# Nanobody designs against a Big-1 domain-containing protein

The target is a Big-1 domain-containing protein from a Flavobacteriales bacterium.

Target sequence: MIKQKLYKIILLFVAFSLTQCYTDPFFTLTVEIVDQNLNPVENVNIVIEATDVDNGTTIDGSIIFFEGITNNQGVVEFDFENKAFVSARACITLNDINMCKEGHIYLEANTNKNLTLMIDEGDCIYCY

Starting nanobody, numbered sequentially rather than by an antibody scheme: QVQLVESGGGLVQAGGSLRLSCAASGFTISDYIGHWYRQAPGKEREWVAAIGAIGGSTHYADSVKGRFTISRDNAKNTVYLQMNSLKPEDTAVYYCNVRPSTRAGSGDDYWGQGTQVTVSS

Folding the sequences together gives this model.
Amino acid sequence: MIKQKLYKIILLFVAFSLTQCYTDPFFTLTVEIVDQNLNPVENVNIVIEATDVDNGTTIDGSIIFFEGITNNQGVVEFDFENKAFVSARACITLNDINMCKEGHIYLEANTNKNLTLMIDEGDCIYCY
Amino acid sequence: QVQLVESGGGLVQAGGSLRLSCAASGFTISDYIGHWYRQAPGKEREWVAAIGAIGGSTHYADSVKGRFTISRDNAKNTVYLQMNSLKPEDTAVYYCNVRPSTRAGSGDDYWGQGTQVTVSS
Repeated sequence: MIKQKLYKIILLFVAFSLTQCYTDPFFTLTVEIVDQNLNPVENVNIVIEATDVDNGTTIDGSIIFFEGITNNQGVVEFDFENKAFVSARACITLNDINMCKEGHIYLEANTNKNLTLMIDEGDCIYCY
Repeated sequence: QVQLVESGGGLVQAGGSLRLSCAASGFTISDYIGHWYRQAPGKEREWVAAIGAIGGSTHYADSVKGRFTISRDNAKNTVYLQMNSLKPEDTAVYYCNVRPSTRAGSGDDYWGQGTQVTVSS
């Protein structure tokens, strides 16, 4: 009787604790930009174009845009609402040379994804 | 009072031009991506254009590329849409939206009330 009531209280506490551990999912992308020597590159413009995967329907190709600039560690972070297919475009002009890279990544719940892009000289059509 | 207010809509003949403005008050749009959407009668709202906060990159739906230009003036806290070579199919209510440059889903986006654009043939 007393042990059975105590187990009931413990079970209620455990069940309540499990519901309190649930948090909304997060979806984070860190983009890192490096040069050919793997040194970080500051002030790179990053354009994110993403398609939400988990909204149930994609209305007219729902396009989510983000834009950031890399810091002195060559990184910028983006926070998304849902799973997404992501295209990241890095663009910078250094000494009158257009440098760029495009990369792709899929974002999953409760994961900090990292995308490292090595910028290189090119025609960089998607930047201009 | 936090709000976005669109203006500059109206009636115009095909081939004409209009410039829409989206002025923010009660907050600063400098860290927000600006967007224009439109909704024609009986249709779902569609994305038209976007402009980045930091780099100022511009993006357009295929149906308006080469005819529409999105711009911003952060000192005036305003986003613009220059619409040239207007067609009857551009007739819609145009809505301004801004959302944070590097994150979504925080409830931080703002919408305007819309401005009517009517293009007569």

All structures here are predicted, and every binding outcome is computed from them rather than measured.

## CDR1, CDR2 and their neighbours

Problem: Is Ser57Arg/Asp109Glu likely to harm binding compared with the starting nanobody, our reference?

Solution: Yes, it is predicted to be harmful. In the reference, Ser57 of CDR2 hydrogen-bonds to the target's Glu67 through both backbone and side chain, while Asp109 of CDR3 has no steady partner. The edited design has no reliable pose. Arginine may be too long to replace serine, but the edits cannot be separated.

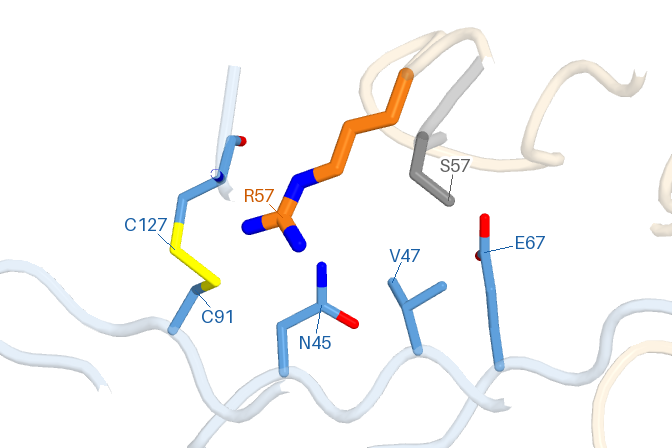
Ser57Arg near the target's Asn45, Val47 and Glu67, with the old side chain gray, the new one orange and target residues blue. Only one of the repeated predictions is pictured each time, with dashes for its possible hydrogen bonds; the description keeps to bonds found in a majority of the models.

Problem: Does Ile33Gly/Gly105Asn strengthen or weaken the predicted complex?

Solution: It weakens it, leaving the pose uncertain. Ile33 of CDR1 rests against the target's Phe65 and Phe66, whereas Gly105 of CDR3 only grazes its Glu81. Glycine removes that hydrophobic packing, a plausible cost, though Asn105 may contribute.

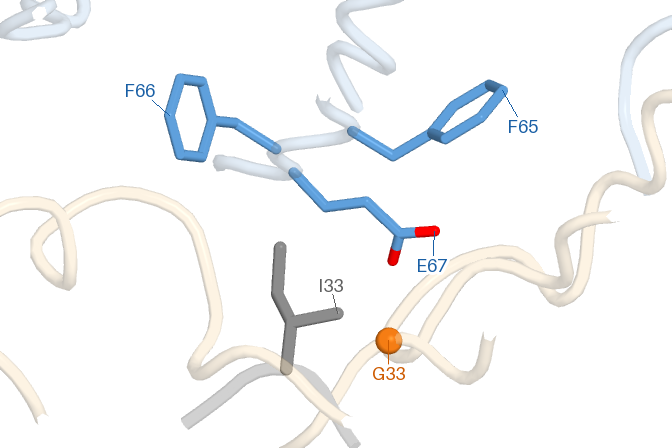
Ile33Gly beside the target's Phe65, Phe66 and Glu67.

Problem: Suppose Ser57Asn were present. Would the nanobody become a poorer binder?

Solution: Yes, a poorer one in the prediction, with no dependable placement. Asparagine can donate hydrogen bonds, but its longer amide may miss the geometry that serine's hydroxyl achieves with the target's Glu67.

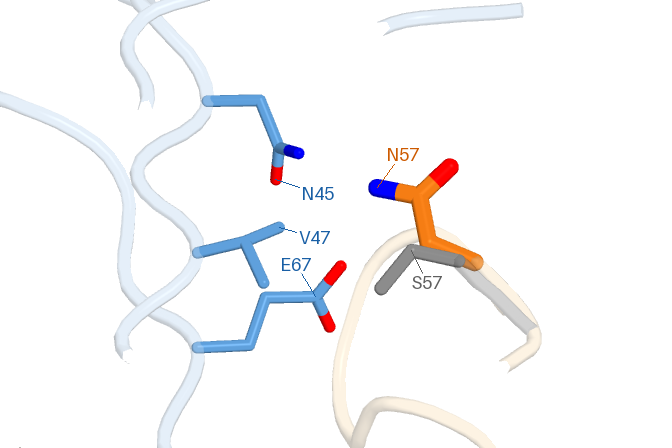
Ser57Asn laid onto the reference pose, near the target's Asn45, Val47 and Glu67.

Problem: Is the predicted effect of Ala50Leu on affinity enhancing, neutral or detrimental?

Solution: Detrimental. Ala50 of CDR2 lies against the target's Phe65, and with leucine no convincing complex emerges. Although leucine generally suits aromatic neighbours, this spot may have room for little more than a methyl group.

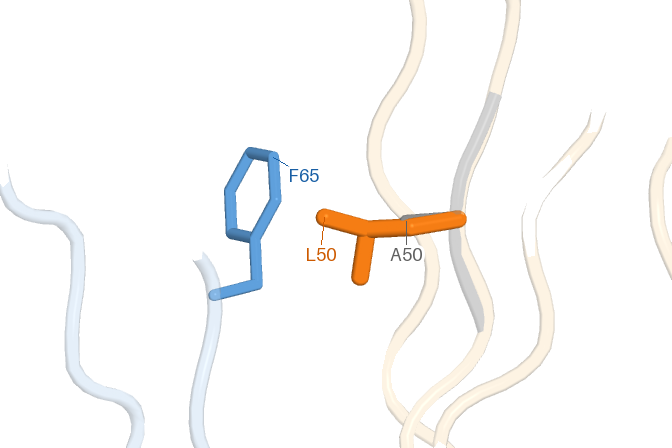
Ala50Leu laid onto the reference pose, beside the target's Phe65.

## CDR3 near the target's Asp79 and Glu67

Problem: Will Ser57Asn/Arg103Gln let the binder engage the target more strongly?

Solution: No, it is expected to engage less strongly, and its position is unresolved. Arg103 of CDR3 lies against the target's Asp79, and glutamine removes a positive charge beside that acid. Since Ser57Asn already fares worse alone, we learn little about Gln103.

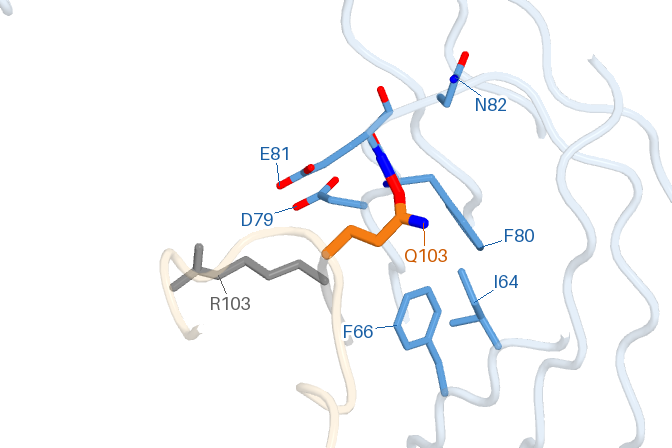
Arg103Gln near the target's Phe66, Asp79, Phe80 and Glu81.

Problem: Does Arg103Trp leave predicted binding unchanged?

Solution: No, it goes down, and no trustworthy pose remains. A rigid, uncharged indole may be a poor substitute for flexible arginine beside the target's Asp79.

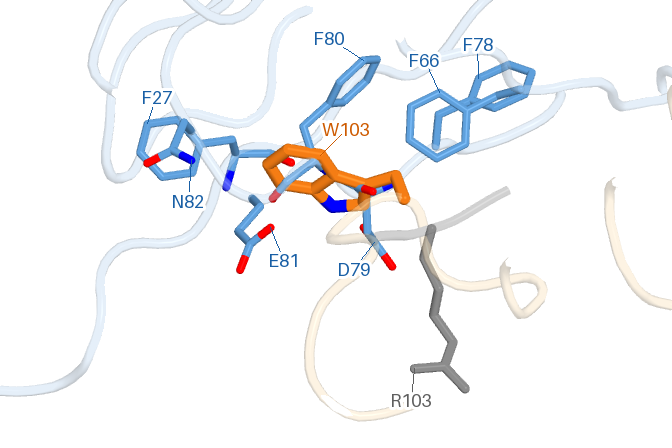
Arg103Trp laid onto the reference pose, near the target's Phe78, Asp79 and Phe80.

Problem: Is Ala104Lys likely to be harmful to binding?

Solution: Yes, likely harmful, as the prediction finds no clear docking. Ala104 of CDR3 touches the target's Phe66 and makes a backbone hydrogen bond with its Asp79. Lysine could complement the acid, but its length may disrupt so close an approach.

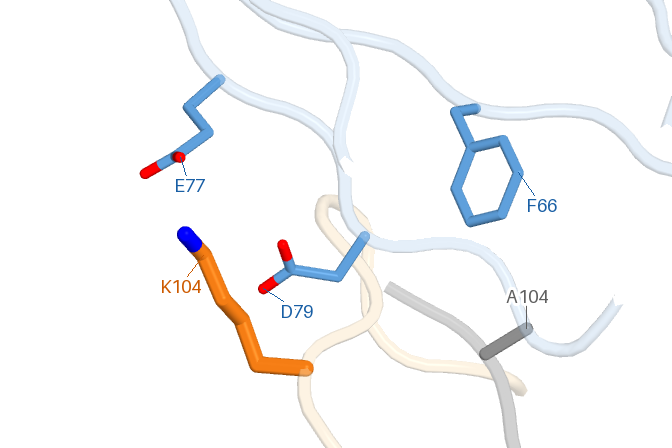
Ala104Lys laid onto the reference pose, near the target's Phe66, Glu77 and Asp79.

Problem: Does Ser101Val/Gly105Glu strengthen or weaken the modelled complex?

Solution: It weakens it, and the arrangement becomes doubtful. Ser101 of CDR3 hydrogen-bonds to the backbone of the target's Glu67 through both its own backbone and its hydroxyl. Valine lacks that hydroxyl, and Glu105 could bring negative charge near the target's Glu81. Either might be responsible.

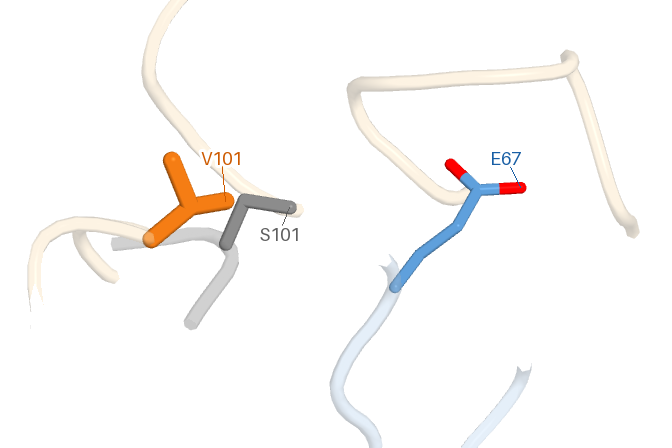
Ser101Val laid onto the reference pose, beside the target's Glu67.

## The target strand from Phe65 to Ile69

Problem: Suppose the nanobody carried Gly52Lys. Would it become a poorer binder?

Solution: Yes, it is predicted to be poorer, with no settled pose. Gly52 of CDR2 only brushes the target's Glu67. Lysine might pair with that acid, but the target's Val47 and Phe65 are also close, and burying a charge among them could be costly.

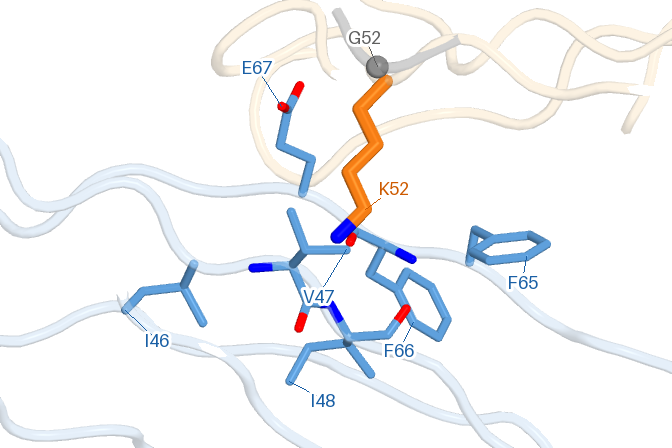
Gly52Lys laid onto the reference pose, near the target's Val47, Phe65 and Glu67.

Problem: Would you class the computed effect of Ile54Arg on affinity as enhancing, neutral or detrimental?

Solution: Detrimental. Ile54 of CDR2 covers the target's Gly68 and Ile69 while its backbone bonds to Glu67. The arginine design cannot be placed with confidence, perhaps because a charged chain replaces well-fitted nonpolar packing.

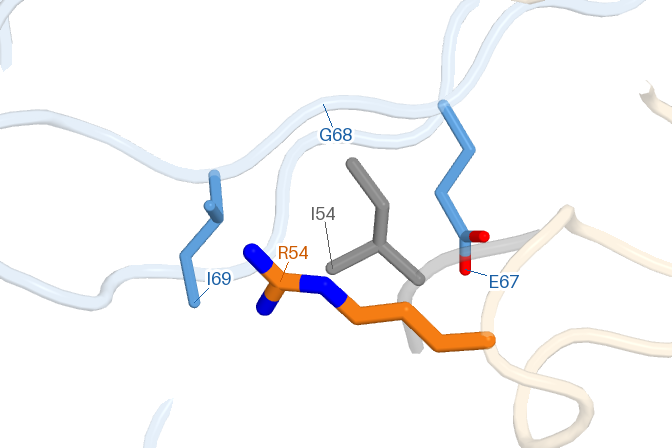
Ile54Arg laid onto the reference pose, beside the target's Glu67, Gly68 and Ile69.

Problem: Will Ala50Val let the binder hold the target more strongly?

Solution: No, less strongly according to the prediction, which again gives no firm pose. Valine is smaller than leucine but still bulkier than alanine, supporting the idea that space against the target's Phe65 is tight.

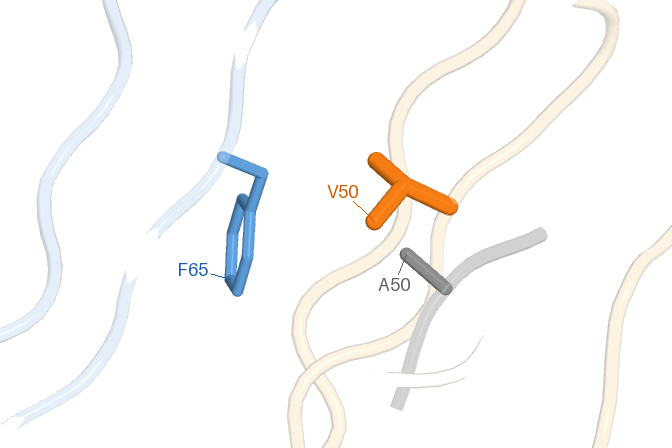
Ala50Val beside the target's Phe65.

Problem: Does Ser101Ala leave computed binding unchanged?

Solution: No, it falls, and the pose is unreliable. Alanine removes only the hydroxyl, suggesting that this group's bond to the backbone of the target's Glu67 helps anchor the reference.

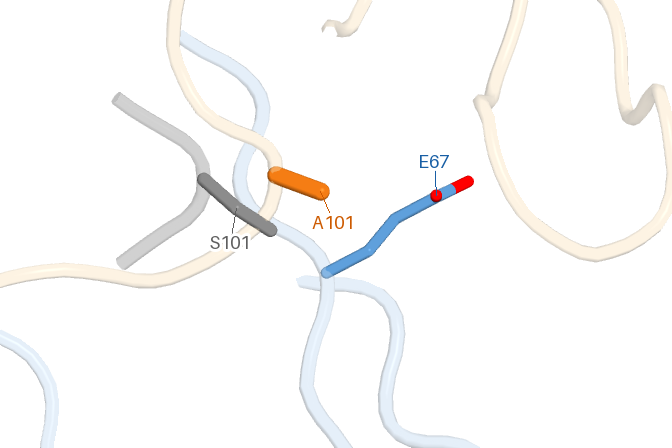
Ser101Ala beside the target's Glu67.

Problem: Is Ile54Val likely to harm binding?

Solution: Yes, harm is predicted, and the binder's placement is unclear. Valine keeps the branched, hydrophobic character but is a carbon shorter. Packing on the target's Gly68 and Ile69 may need isoleucine's full reach.

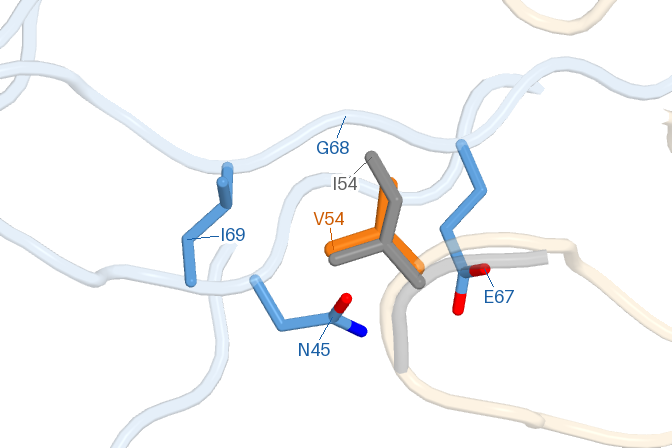
Ile54Val laid onto the reference pose, near the target's Glu67, Gly68 and Ile69.

Problem: Does Ser101Asn strengthen or weaken the predicted complex?

Solution: It weakens it, with no credible pose. Like valine and alanine, asparagine apparently cannot stand in for serine against the backbone of the target's Glu67, so polarity alone seems insufficient.

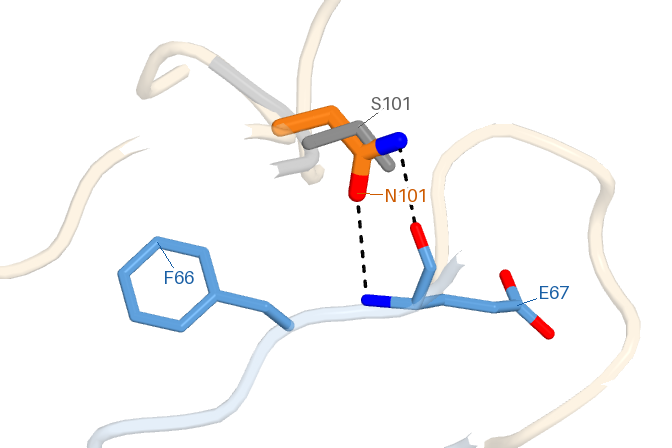
Ser101Asn near the target's Phe66 and Glu67.

## CDR3 and CDR2 across the target's face

Problem: Suppose Asp109Lys were present. Would the nanobody become a poorer binder?

Solution: No, a better one is predicted. Asp109 has no steady contact, but Lys109 lies against the target's loop residue Glu81 and forms a salt bridge with it. This charge pairing probably outweighs the loss of the binder's Arg103 contact with the target's Asp79. The design becomes the reference, the first to replace the starting nanobody.

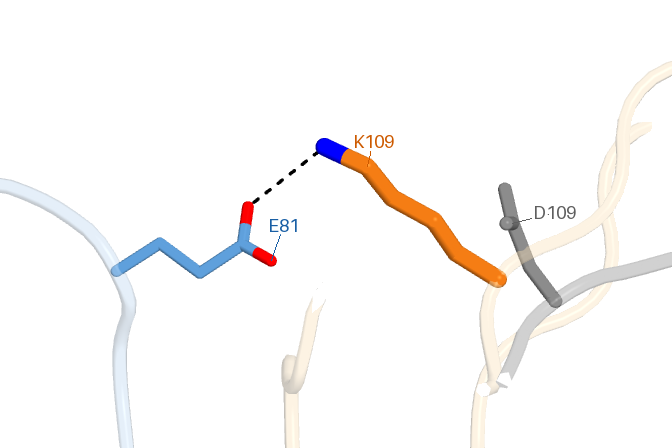
Asp109Lys beside the target's Glu81.

Problem: Is the predicted effect of adding Gly52Met enhancing, neutral or detrimental?

Solution: Enhancing, by a large margin. Where glycine scarcely meets the target's Glu67, methionine packs against its Val47, Phe65 and Glu67. The binder's Arg99 also gains contact with the target's Phe66. Methionine is long and flexible like lysine but uncharged, so it probably fills this largely hydrophobic space without the cost of burying a charge. The reference now carries Met52 and Lys109.

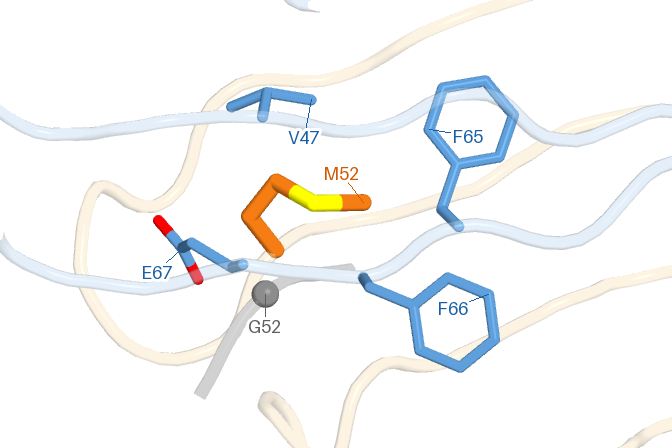
Gly52Met among the target's Val47, Phe65, Phe66 and Glu67.

Problem: Will Met52Gly/Thr102Asn let the binder engage the target more strongly?

Solution: No, far less strongly in the prediction. Thr102 of CDR3 only skims the target in the reference, while Asn102 makes a backbone hydrogen bond with the target's Glu67 and touches its Gly68. However, Gly52 gives up methionine's packing, and the binder's Gly55 loses its bond to the target's Glu67. Given the preceding design, losing methionine is the likely main cost, although Asn102 is not tested alone. The reference stays.

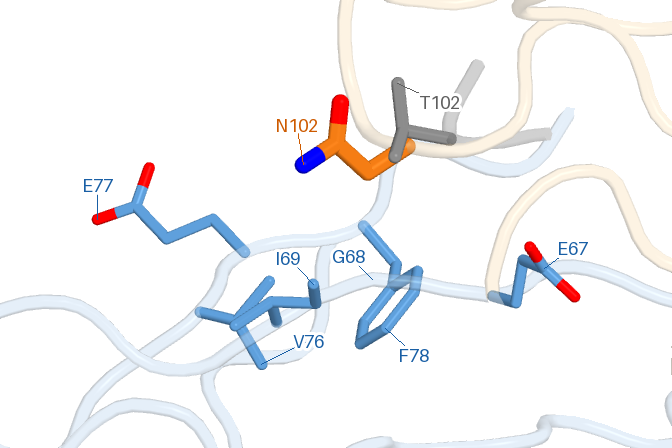
Thr102Asn near the target's Glu67, Gly68, Ile69 and Phe78.

Problem: Does Thr102Pro/Ala104Ser leave predicted binding unchanged?

Solution: No, it goes up. Pro102 turns threonine's glancing contact into packing along the target's Glu67, Gly68 and Ile69. Ser104 has no steady contact, giving up alanine's packing on the target's Phe66, Asp79 and Phe80 and its backbone bond to Asp79. Elsewhere, the binder's His35 leaves the target's Ile64, Arg99 leaves Phe66, and Ser101 loses its backbone bond to Glu67. Proline's ring may settle CDR3 against the strand, but neither edit can be credited alone. Both enter the reference.

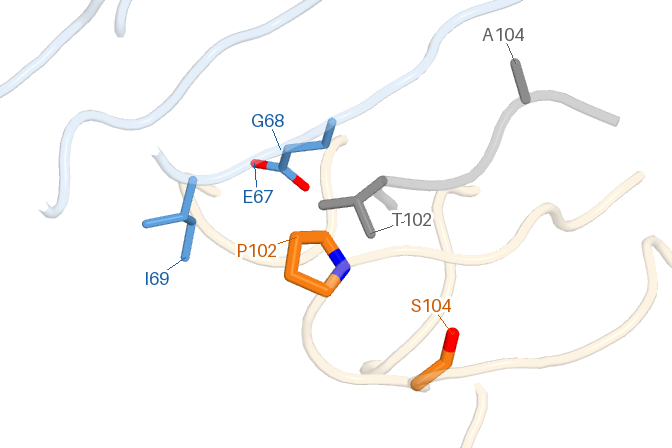
Thr102Pro/Ala104Ser, with the old binder laid onto the new pose, near the target's Glu67, Gly68 and Ile69.

## What the target wants from a binder

The best design carries Gly52Met/Thr102Pro/Ala104Ser/Asp109Lys. Its modelled interface is confident, and it is predicted to bind far better than the starting nanobody.

Final sequence: QVQLVESGGGLVQAGGSLRLSCAASGFTISDYIGHWYRQAPGKEREWVAAIMAIGGSTHYADSVKGRFTISRDNAKNTVYLQMNSLKPEDTAVYYCNVRPSPRSGSGDKYWGQGTQVTVSS

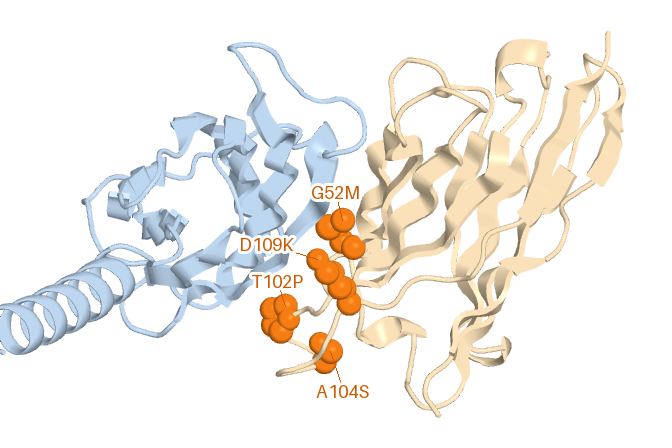
The final complex, with the target pale blue, the binder pale orange and the side chains that differ from the start as orange spheres.

The predictions favor a binder that covers the target's strand from Ile63 to Ile69. The binder's Ile33, His35, Trp47, Ala50, Met52 and His59 gather around the target's Phe65, while the backbone of binder residues 53 to 55 hydrogen-bonds to the target's Glu67.

On the binder, they favor a long, uncharged side chain at 52, a small one at 50, isoleucine at 54 and a positive charge at 109 facing the target's Glu81. Proline at 102 is favored together with serine at 104. Serine is preferred at 57 and 101 in the starting pose, although neither retains its original hydrogen bonds in the final one.

The predictions argue against extra bulk at 50, shortening Ile54, tryptophan at 103, and positive charges at 52, 54 or 104. A nearby acid on the target is not enough to justify a basic residue, which also seems to need room and suitably polar surroundings.